Nanobody variants against a HicB-like antitoxin

The target was the HicB-like antitoxin of toxin-antitoxin system domain-containing protein from the Parcubacteria group.

Target sequence: MKQLIHQRWFPIVVEKDEDGFFVAVNPSLAGCYSQGKTIEEALVNVQEATELCLESVDEKEASRDTQVSVHLIAA

Starting nanobody, numbered sequentially along the chain: EVQLVESGGGLVQPGRSLTLSCAASGFLSDNFRVGWYRQAPGKQRELVAAIFGGSPYYADSVKGRFTISRDNAKNSIYLQMNSLRPEDTALYYCAAKDIGGDGRAYWGQGTQVTVSS

Co-folded model of the target and the binder:
């Protein structure tokens, strides 16, 4: 299996909406989201959206590497 | 602000066809999920068909009979309904959800479709 080394990694948040679609958001890039009827489809689609969003940001933002952790809190 | 207005509903016999139209006022980017929902008397509203990023979805009960399309130049959404059955009788709503924006859904007032002998 080929490992993809030196790619920038992004956190993706996926939520299922009331119509049964999985909405996937890339919180690191403004306006970067997509959807699918499965989580797998939503992730494939948001990868495409991420690639398009990276074409529209400057080089510094596009190459930024940030450690990310995800936490759930109750409110 | 987006406003949606449906048209094309009516009374038709089983087996016939209708085309519903939804005219949008205001900007509908390609990042909106647009779709058709229906509500029969005494039932909950259900999703019938939707389109996002050129990818259509259909409820199992209408798959193969209904076709959704979007014309961005006319800012309009269409539902072609073929082989109509009495079970398709409902108030049909056009809706647009801003998946990437504030999450708001915009709804039309609905157009009645009645399939009866």
């Amino acid at each position: 299996m080929k490992q993809l080394i030196h790619q920038r990694w992004f956190p993706i948040v996926v939520e299922k909406d009331e119509d049964g679609f999985f909405v996937a958001v890339n919180p690191s890039l403004a306006g970067c989201y997509s959807q699918g009827k499965t989580i797998e489809e939503a992730l494939v689609n948001v990868q495409e959206a991420t690639e398009l969003c990276l074409e529209s940001v400057d080089e510094k933002e596009a190459s930024r590497d940030t450690q990310v952790s995800v936490h759930l809190i109750a409110a | 602000e987006v406003q949606l207005v449906e048209s094309g509903g009516g009374l038709v016999q089983p087996g016939r066809s209708l085309t519903l139209s939804c005219a949008a006022s205001g900007f509908l980017s390609d990042n909106f999920r647009v779709g058709w929902y229906r509500q029969a008397p005494g039932k909950q509203r259900e999703l019938v068909a939707a389109i996002f990023g050129g990818s259509p979805y259909y409820a199992d009960s209408v798959k193969g009979r209904f076709t959704i399309s979007r014309d961005n130049a006319k800012n309009s959404i269409y539902l072609q309904m073929n082989s109509l059955r009495p079970e398709d009788t409902a108030l049909y709503y056009c809706a647009a959800k801003d998946i990437g924006g504030d999450g708001r859904a915009y709804w039309g007032q609905g157009t009645q479709v009645t399939v009866s002998s």

Every structure and binding outcome described here was computed, and none was measured.

The first candidate carried A50F/Y57V in the binder's CDR2. A50 had only grazed target F21, while Y57 lay against target F21 and K37. The pair ranked worse than the starting design and gave no reliable binding pose. Crowding by phenylalanine or lost contact from the shorter valine could have been responsible, but the two effects could not be separated.

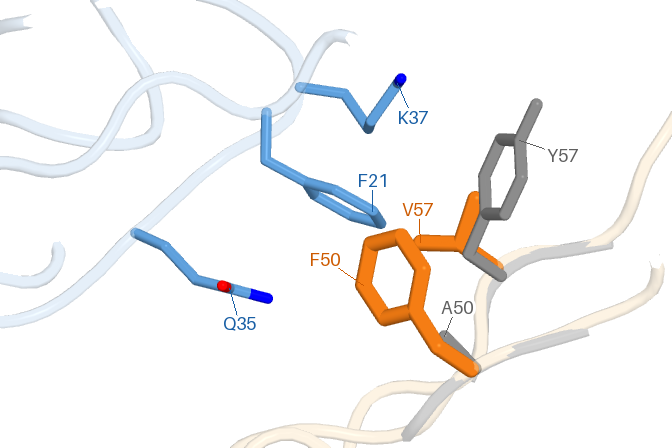
A50F/Y57V is overlaid on the earlier pose near target F21, Q35 and K37, with old side chains gray, new ones orange and target residues blue. Each close-up shows one of several predicted models, with close polar atoms joined by dashes; the text follows the consensus of the predictions, so the two can differ.

Y57H replaced the binder tyrosine resting on target F21 and K37 with a smaller ring. This candidate ranked about level with the start, which remained the running best. Histidine touched the same residues, suggesting that the contact did not require tyrosine specifically.

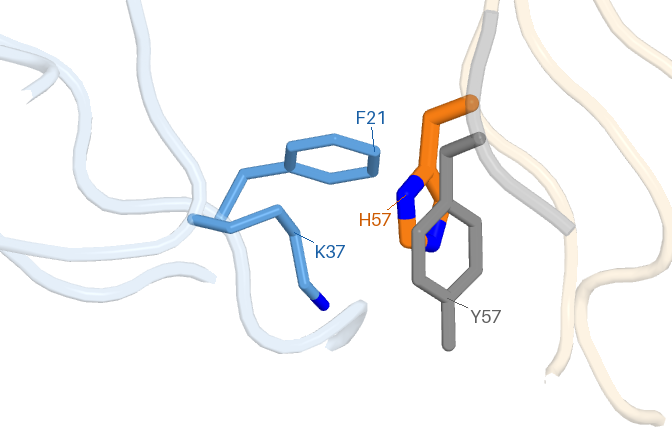
Y57H is shown beside target F21 and K37.

R33G removed a CDR1 side chain that formed salt bridges with target D17 and D19, leaned on F21 and hydrogen-bonded to Q35. It underperformed the start in silico. The variant could not be placed with confidence, plausibly because glycine supplied neither the charge nor the reach for those interactions.

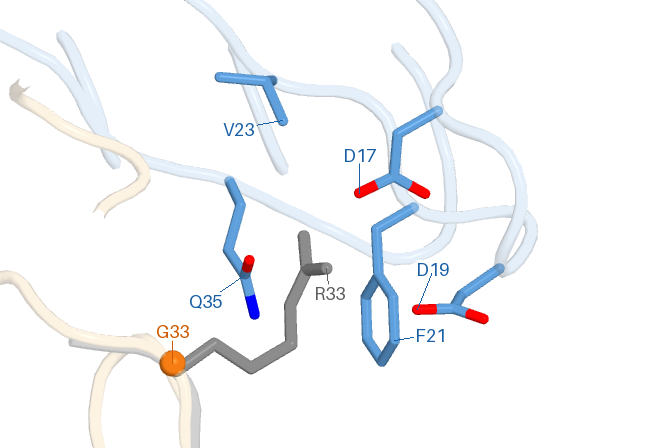
R33G is overlaid on the earlier pose with target D17, D19, F21, V23 and Q35.

In CDR3, K97Y put an aromatic ring in place of the lysine paired with target E18 and D19. The candidate ranked worse than the running best, and its pose was uncertain. Losing a positive charge beside this acidic loop was a likely cause.

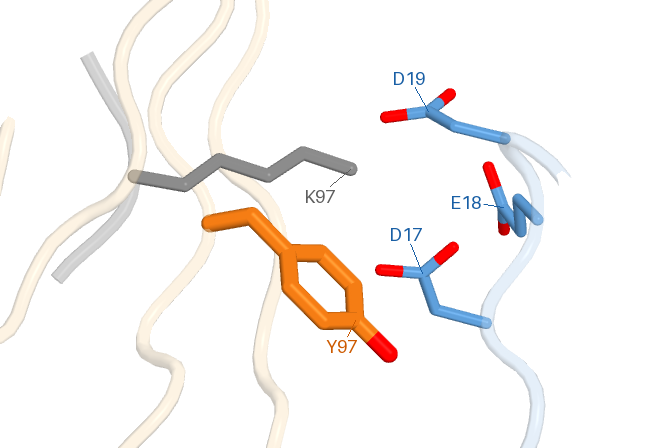
K97Y is shown with target D17, E18 and D19.

R33L exchanged the binder arginine that contacted target D17, D19, F21 and Q35 for leucine. It ranked worse, with no dependable pose. Leucine could in principle have covered part of F21, but it had no way to replace the salt bridges or the hydrogen bond.

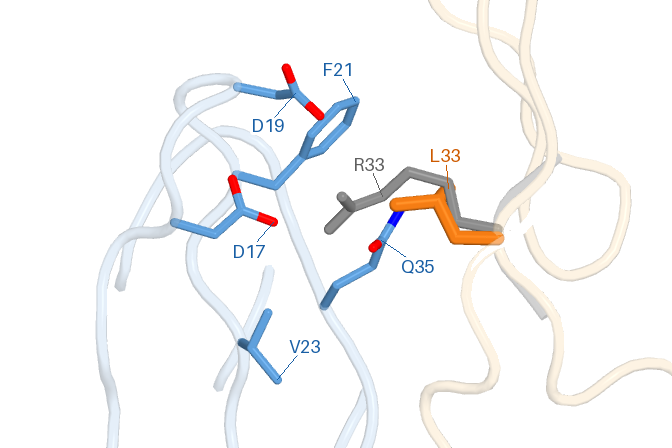
R33L is laid onto the earlier pose among target D17, D19, F21, V23 and Q35.

K97A trimmed the binder lysine that bridged to target E18 and D19 down to a methyl group. The result underperformed in silico, and its contacts could not be assigned. Since both a small and a large neutral residue had fallen short here, missing charge seemed a better explanation than bulk.

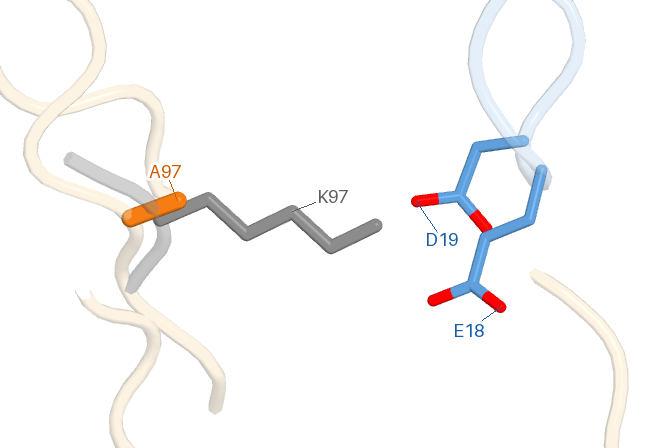
K97A is laid onto the earlier pose beside target E18 and D19.

G53R added a long side chain at a CDR2 position that had made no consistent contact with the target. This candidate outperformed the start in silico and became the running best. The arginine hydrogen-bonded to the backbone of target Y33. That residue lay in a strand, where an exposed carbonyl could accept a hydrogen bond, so the mutation probably supplied an extra anchor.

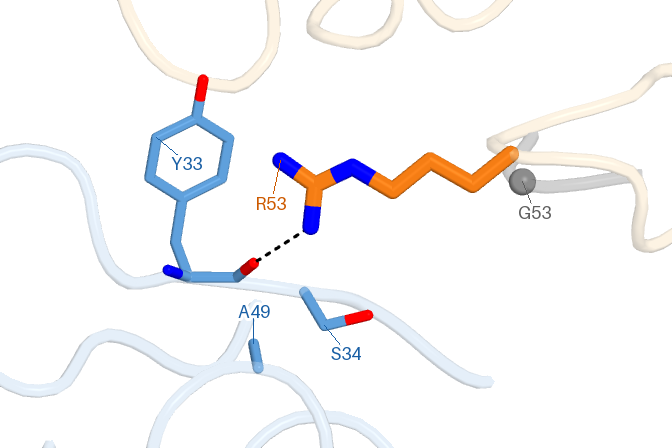
G53R is shown with target Y33, S34 and A49.

With G53R carried forward, R33G again removed the binder side chain that engaged target D17, D19, F21 and Q35. It ranked far worse than the running best and yielded no trustworthy pose. The arginine at binder position 53 apparently could not make up for the one lost at 33.

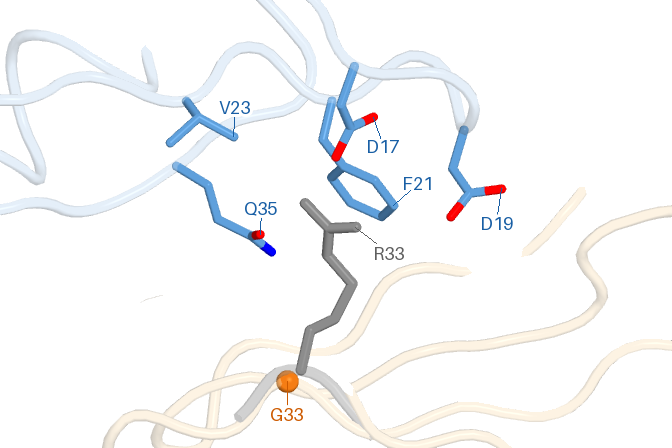
R33G is superimposed on the earlier pose near target D17, D19, F21, V23 and Q35.

I99Y changed the CDR3 isoleucine nestled against target V23 and Y33. The candidate underperformed in silico by a wide margin. Its placement was unresolved, but a longer, rigid ring with a polar tip may have fitted poorly where a compact hydrophobic group had sat.

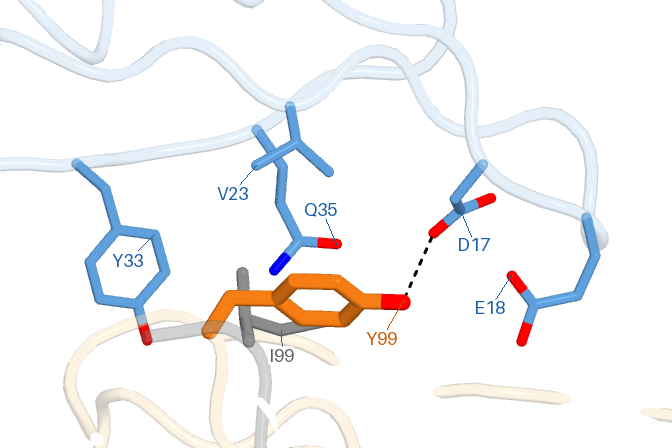
I99Y is shown with target D17, E18, V23, Y33 and Q35.

R33S put a small polar residue in place of the binder arginine spanning target D17, D19, F21 and Q35. It ranked far worse, and no clear pose emerged. Serine could form hydrogen bonds, but it was uncharged and probably too short to connect these partners.

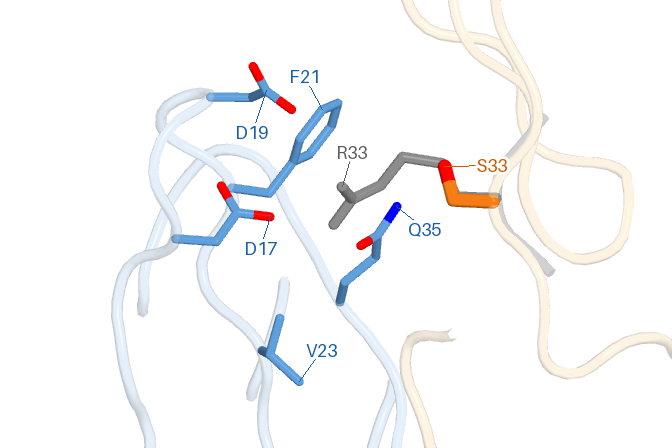
R33S is shown among target D17, D19, F21, V23 and Q35.

Y57I swapped the binder ring lying on target F21 and K37 for an aliphatic side chain. This variant ranked far worse than the running best and could not be positioned reliably. Given that histidine had been tolerated, shape or polarity seemed to matter more than hydrophobicity. Isoleucine, like the valine tried earlier, branched close to the backbone and lacked a flat face.

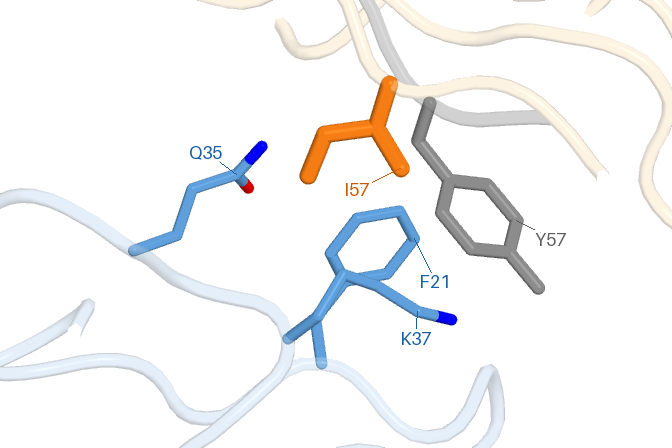
Y57I is shown near target F21, Q35 and K37.

G100R introduced arginine at a CDR3 glycine that only brushed target Y33. The ranking was essentially unchanged, and the mutation was not kept. R100 lay against Y33 and hydrogen-bonded to it, while binder I99 gained contact with target S34. These added contacts did not explain the level result.

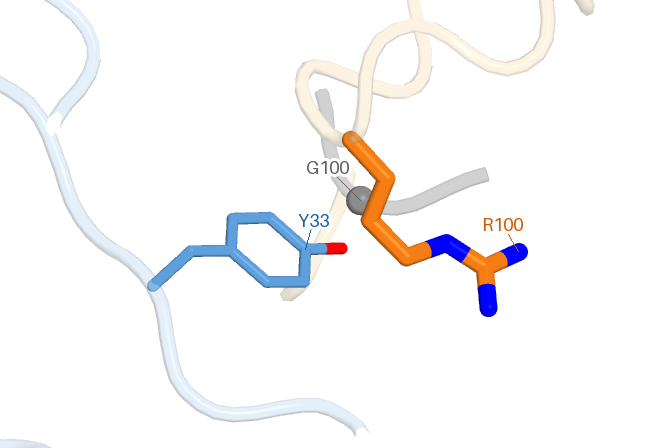
G100R is shown beside target Y33.

R53M/K97N altered both the binder arginine bonded to the backbone of target Y33 and the lysine paired with target E18 and D19. Together they greatly underperformed in silico, leaving the pose in doubt. Methionine's side chain could not donate the hydrogen bond and asparagine could not form salt bridges, so either loss, or both, may have mattered.

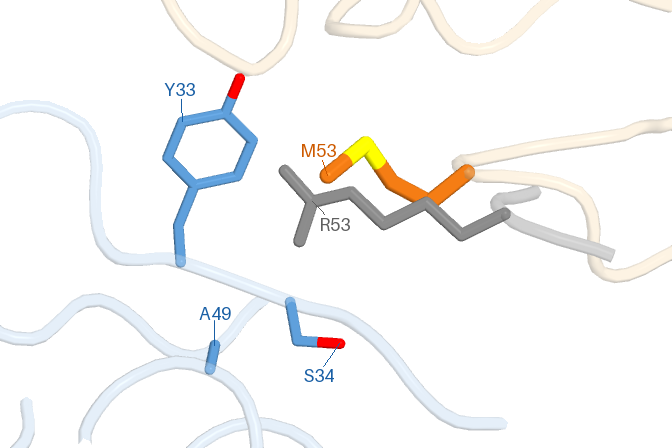
The R53M mutation of the pair is shown with target Y33, S34 and A49.

R33K substituted lysine for the binder arginine that met target D17, D19, F21 and Q35. Although the charge was preserved, the candidate ranked far worse and had no convincing pose. Taken with glycine, leucine and serine, this suggested a need for arginine's flat guanidinium group, which could donate hydrogen bonds in several directions at once.

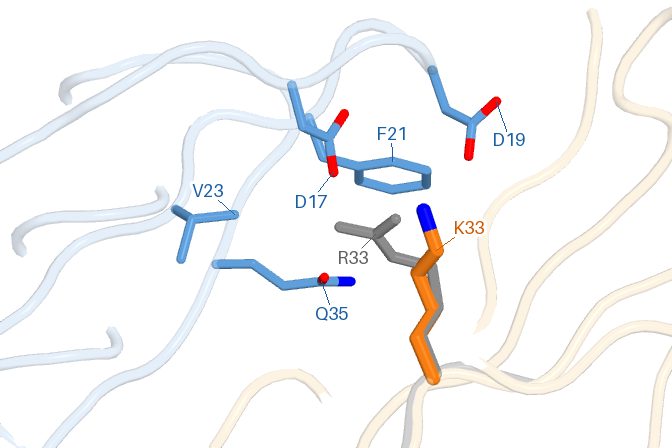
R33K is overlaid on the earlier pose with target D17, D19, F21, V23 and Q35.

I99L moved the branch point of the binder side chain touching target V23 and Y33. It ranked worse than the running best, and its contacts were uncertain. Because leucine matched isoleucine in size and was similarly hydrophobic, the site appeared sensitive to shape, as the tyrosine variant had also suggested.

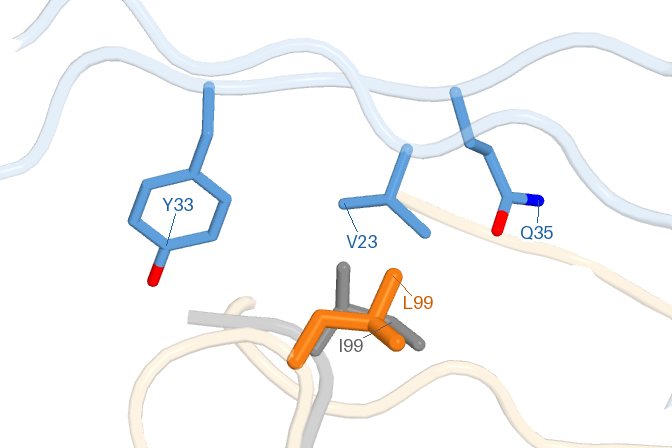
I99L is shown with target V23, Y33 and Q35.

N31G removed a CDR1 side chain that hydrogen-bonded to target Y33 and rested against it. The candidate ranked better, so the running best now carried N31G/G53R. Glycine made only glancing contact with Y33, and the contacts alone did not account for the gain. Its backbone freedom may have let the loop settle more comfortably.

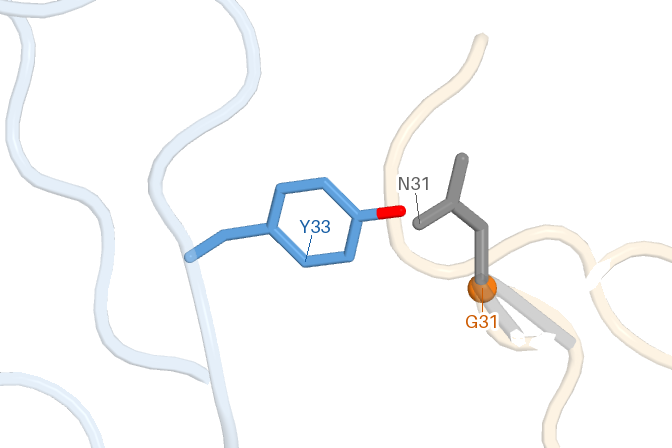
N31G is shown beside target Y33.

F52L/I99L changed two hydrophobic binder residues. In the running best, F52 of CDR2 lay along target Y33, S34 and Q35, and I99 touched target V23 and Y33. The pair underperformed heavily in silico. L52 kept S34 and Q35 but lost Y33, and L99 kept Y33 but lost V23. Elsewhere, binder G31 and G100 gained backbone hydrogen bonds to target Y33, and binder R33 pressed against target Q35. Those additions apparently did not offset the thinner hydrophobic packing, although the effect of F52L was never isolated.

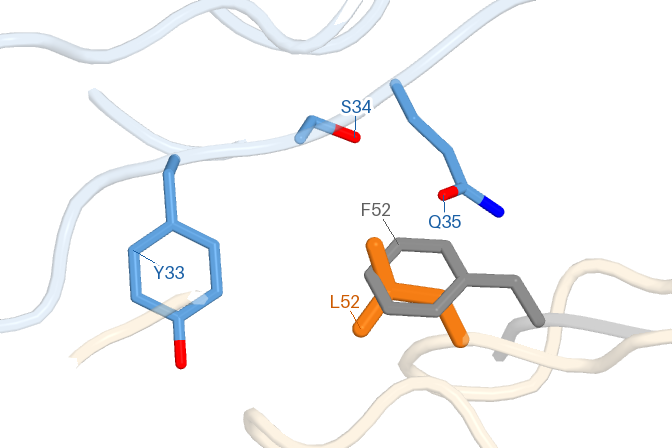
The F52L mutation of the pair is shown with target Y33, S34 and Q35.

Y57N/A105K replaced the binder tyrosine on target F21 and K37, along with a CDR3 alanine that had no persistent target contact. This candidate outperformed the running best in silico, and both mutations were kept. N57 still touched F21 and K37, consistent with a flat, polar group being acceptable there. K105 formed salt bridges with target E18 and D19. The added charge pairing was a plausible source of the gain, but neither mutation was tried alone.

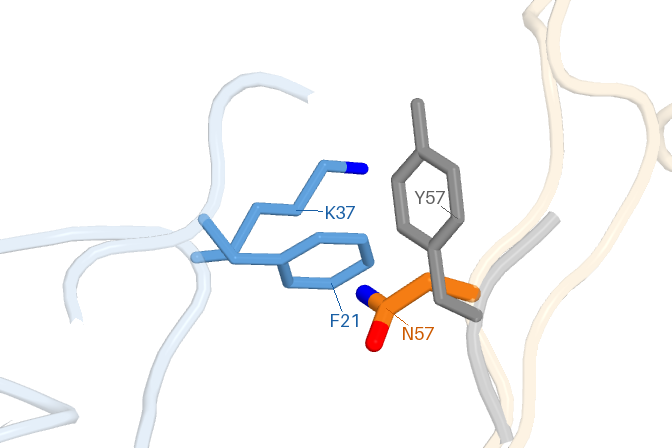
The Y57N mutation of the pair is shown with target F21 and K37.

The best design overall carried N31G/G53R/Y57N/A105K. It ranked far better than the start, and its interface was predicted with moderate confidence.

Final nanobody sequence: EVQLVESGGGLVQPGRSLTLSCAASGFLSDGFRVGWYRQAPGKQRELVAAIFRGSPNYADSVKGRFTISRDNAKNSIYLQMNSLRPEDTALYYCAAKDIGGDGRKYWGQGTQVTVSS

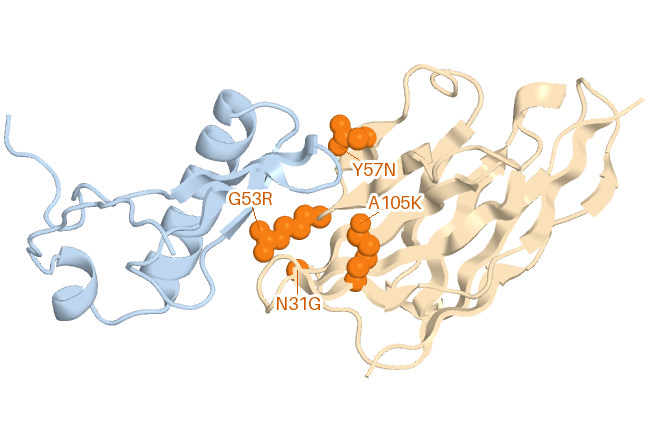
The whole final complex is shown with the target pale blue, the binder pale orange and the side chains that differ from the start as orange spheres.

The predictions favored a binder that presented positive charge to the target's acidic stretch of D17, E18 and D19. In the final model, binder R33 paired with D17 and D19, K97 with D17 and E18, and K105 with E18 and D19, while the binder's framework Y37 hydrogen-bonded to D19. Position 33 appeared to need arginine itself, which also reached target F21 and Q35, and position 97 did best as lysine. Placement of the charge seemed to matter, since arginine at binder position 100 brought no gain. Binder K63 also sat close to target K37, a possible repulsion that went untested.

Beside those charges, the predictions favored closely fitted packing. Binder L47, A50 and N57 gathered around target F21, with position 57 accepting tyrosine, histidine or, alongside A105K, asparagine. Along the target's strands, the preferred binder had isoleucine at 99 against V23 and Y33, phenylalanine at 52 against S34 and Q35, and arginine at 53 reaching the Y33 backbone, with glycine nearby at 31. The changes to avoid, by these predictions, were replacing binder R33 even with lysine, neutralizing K97, putting a beta-branched residue at 57, and reshaping or enlarging I99.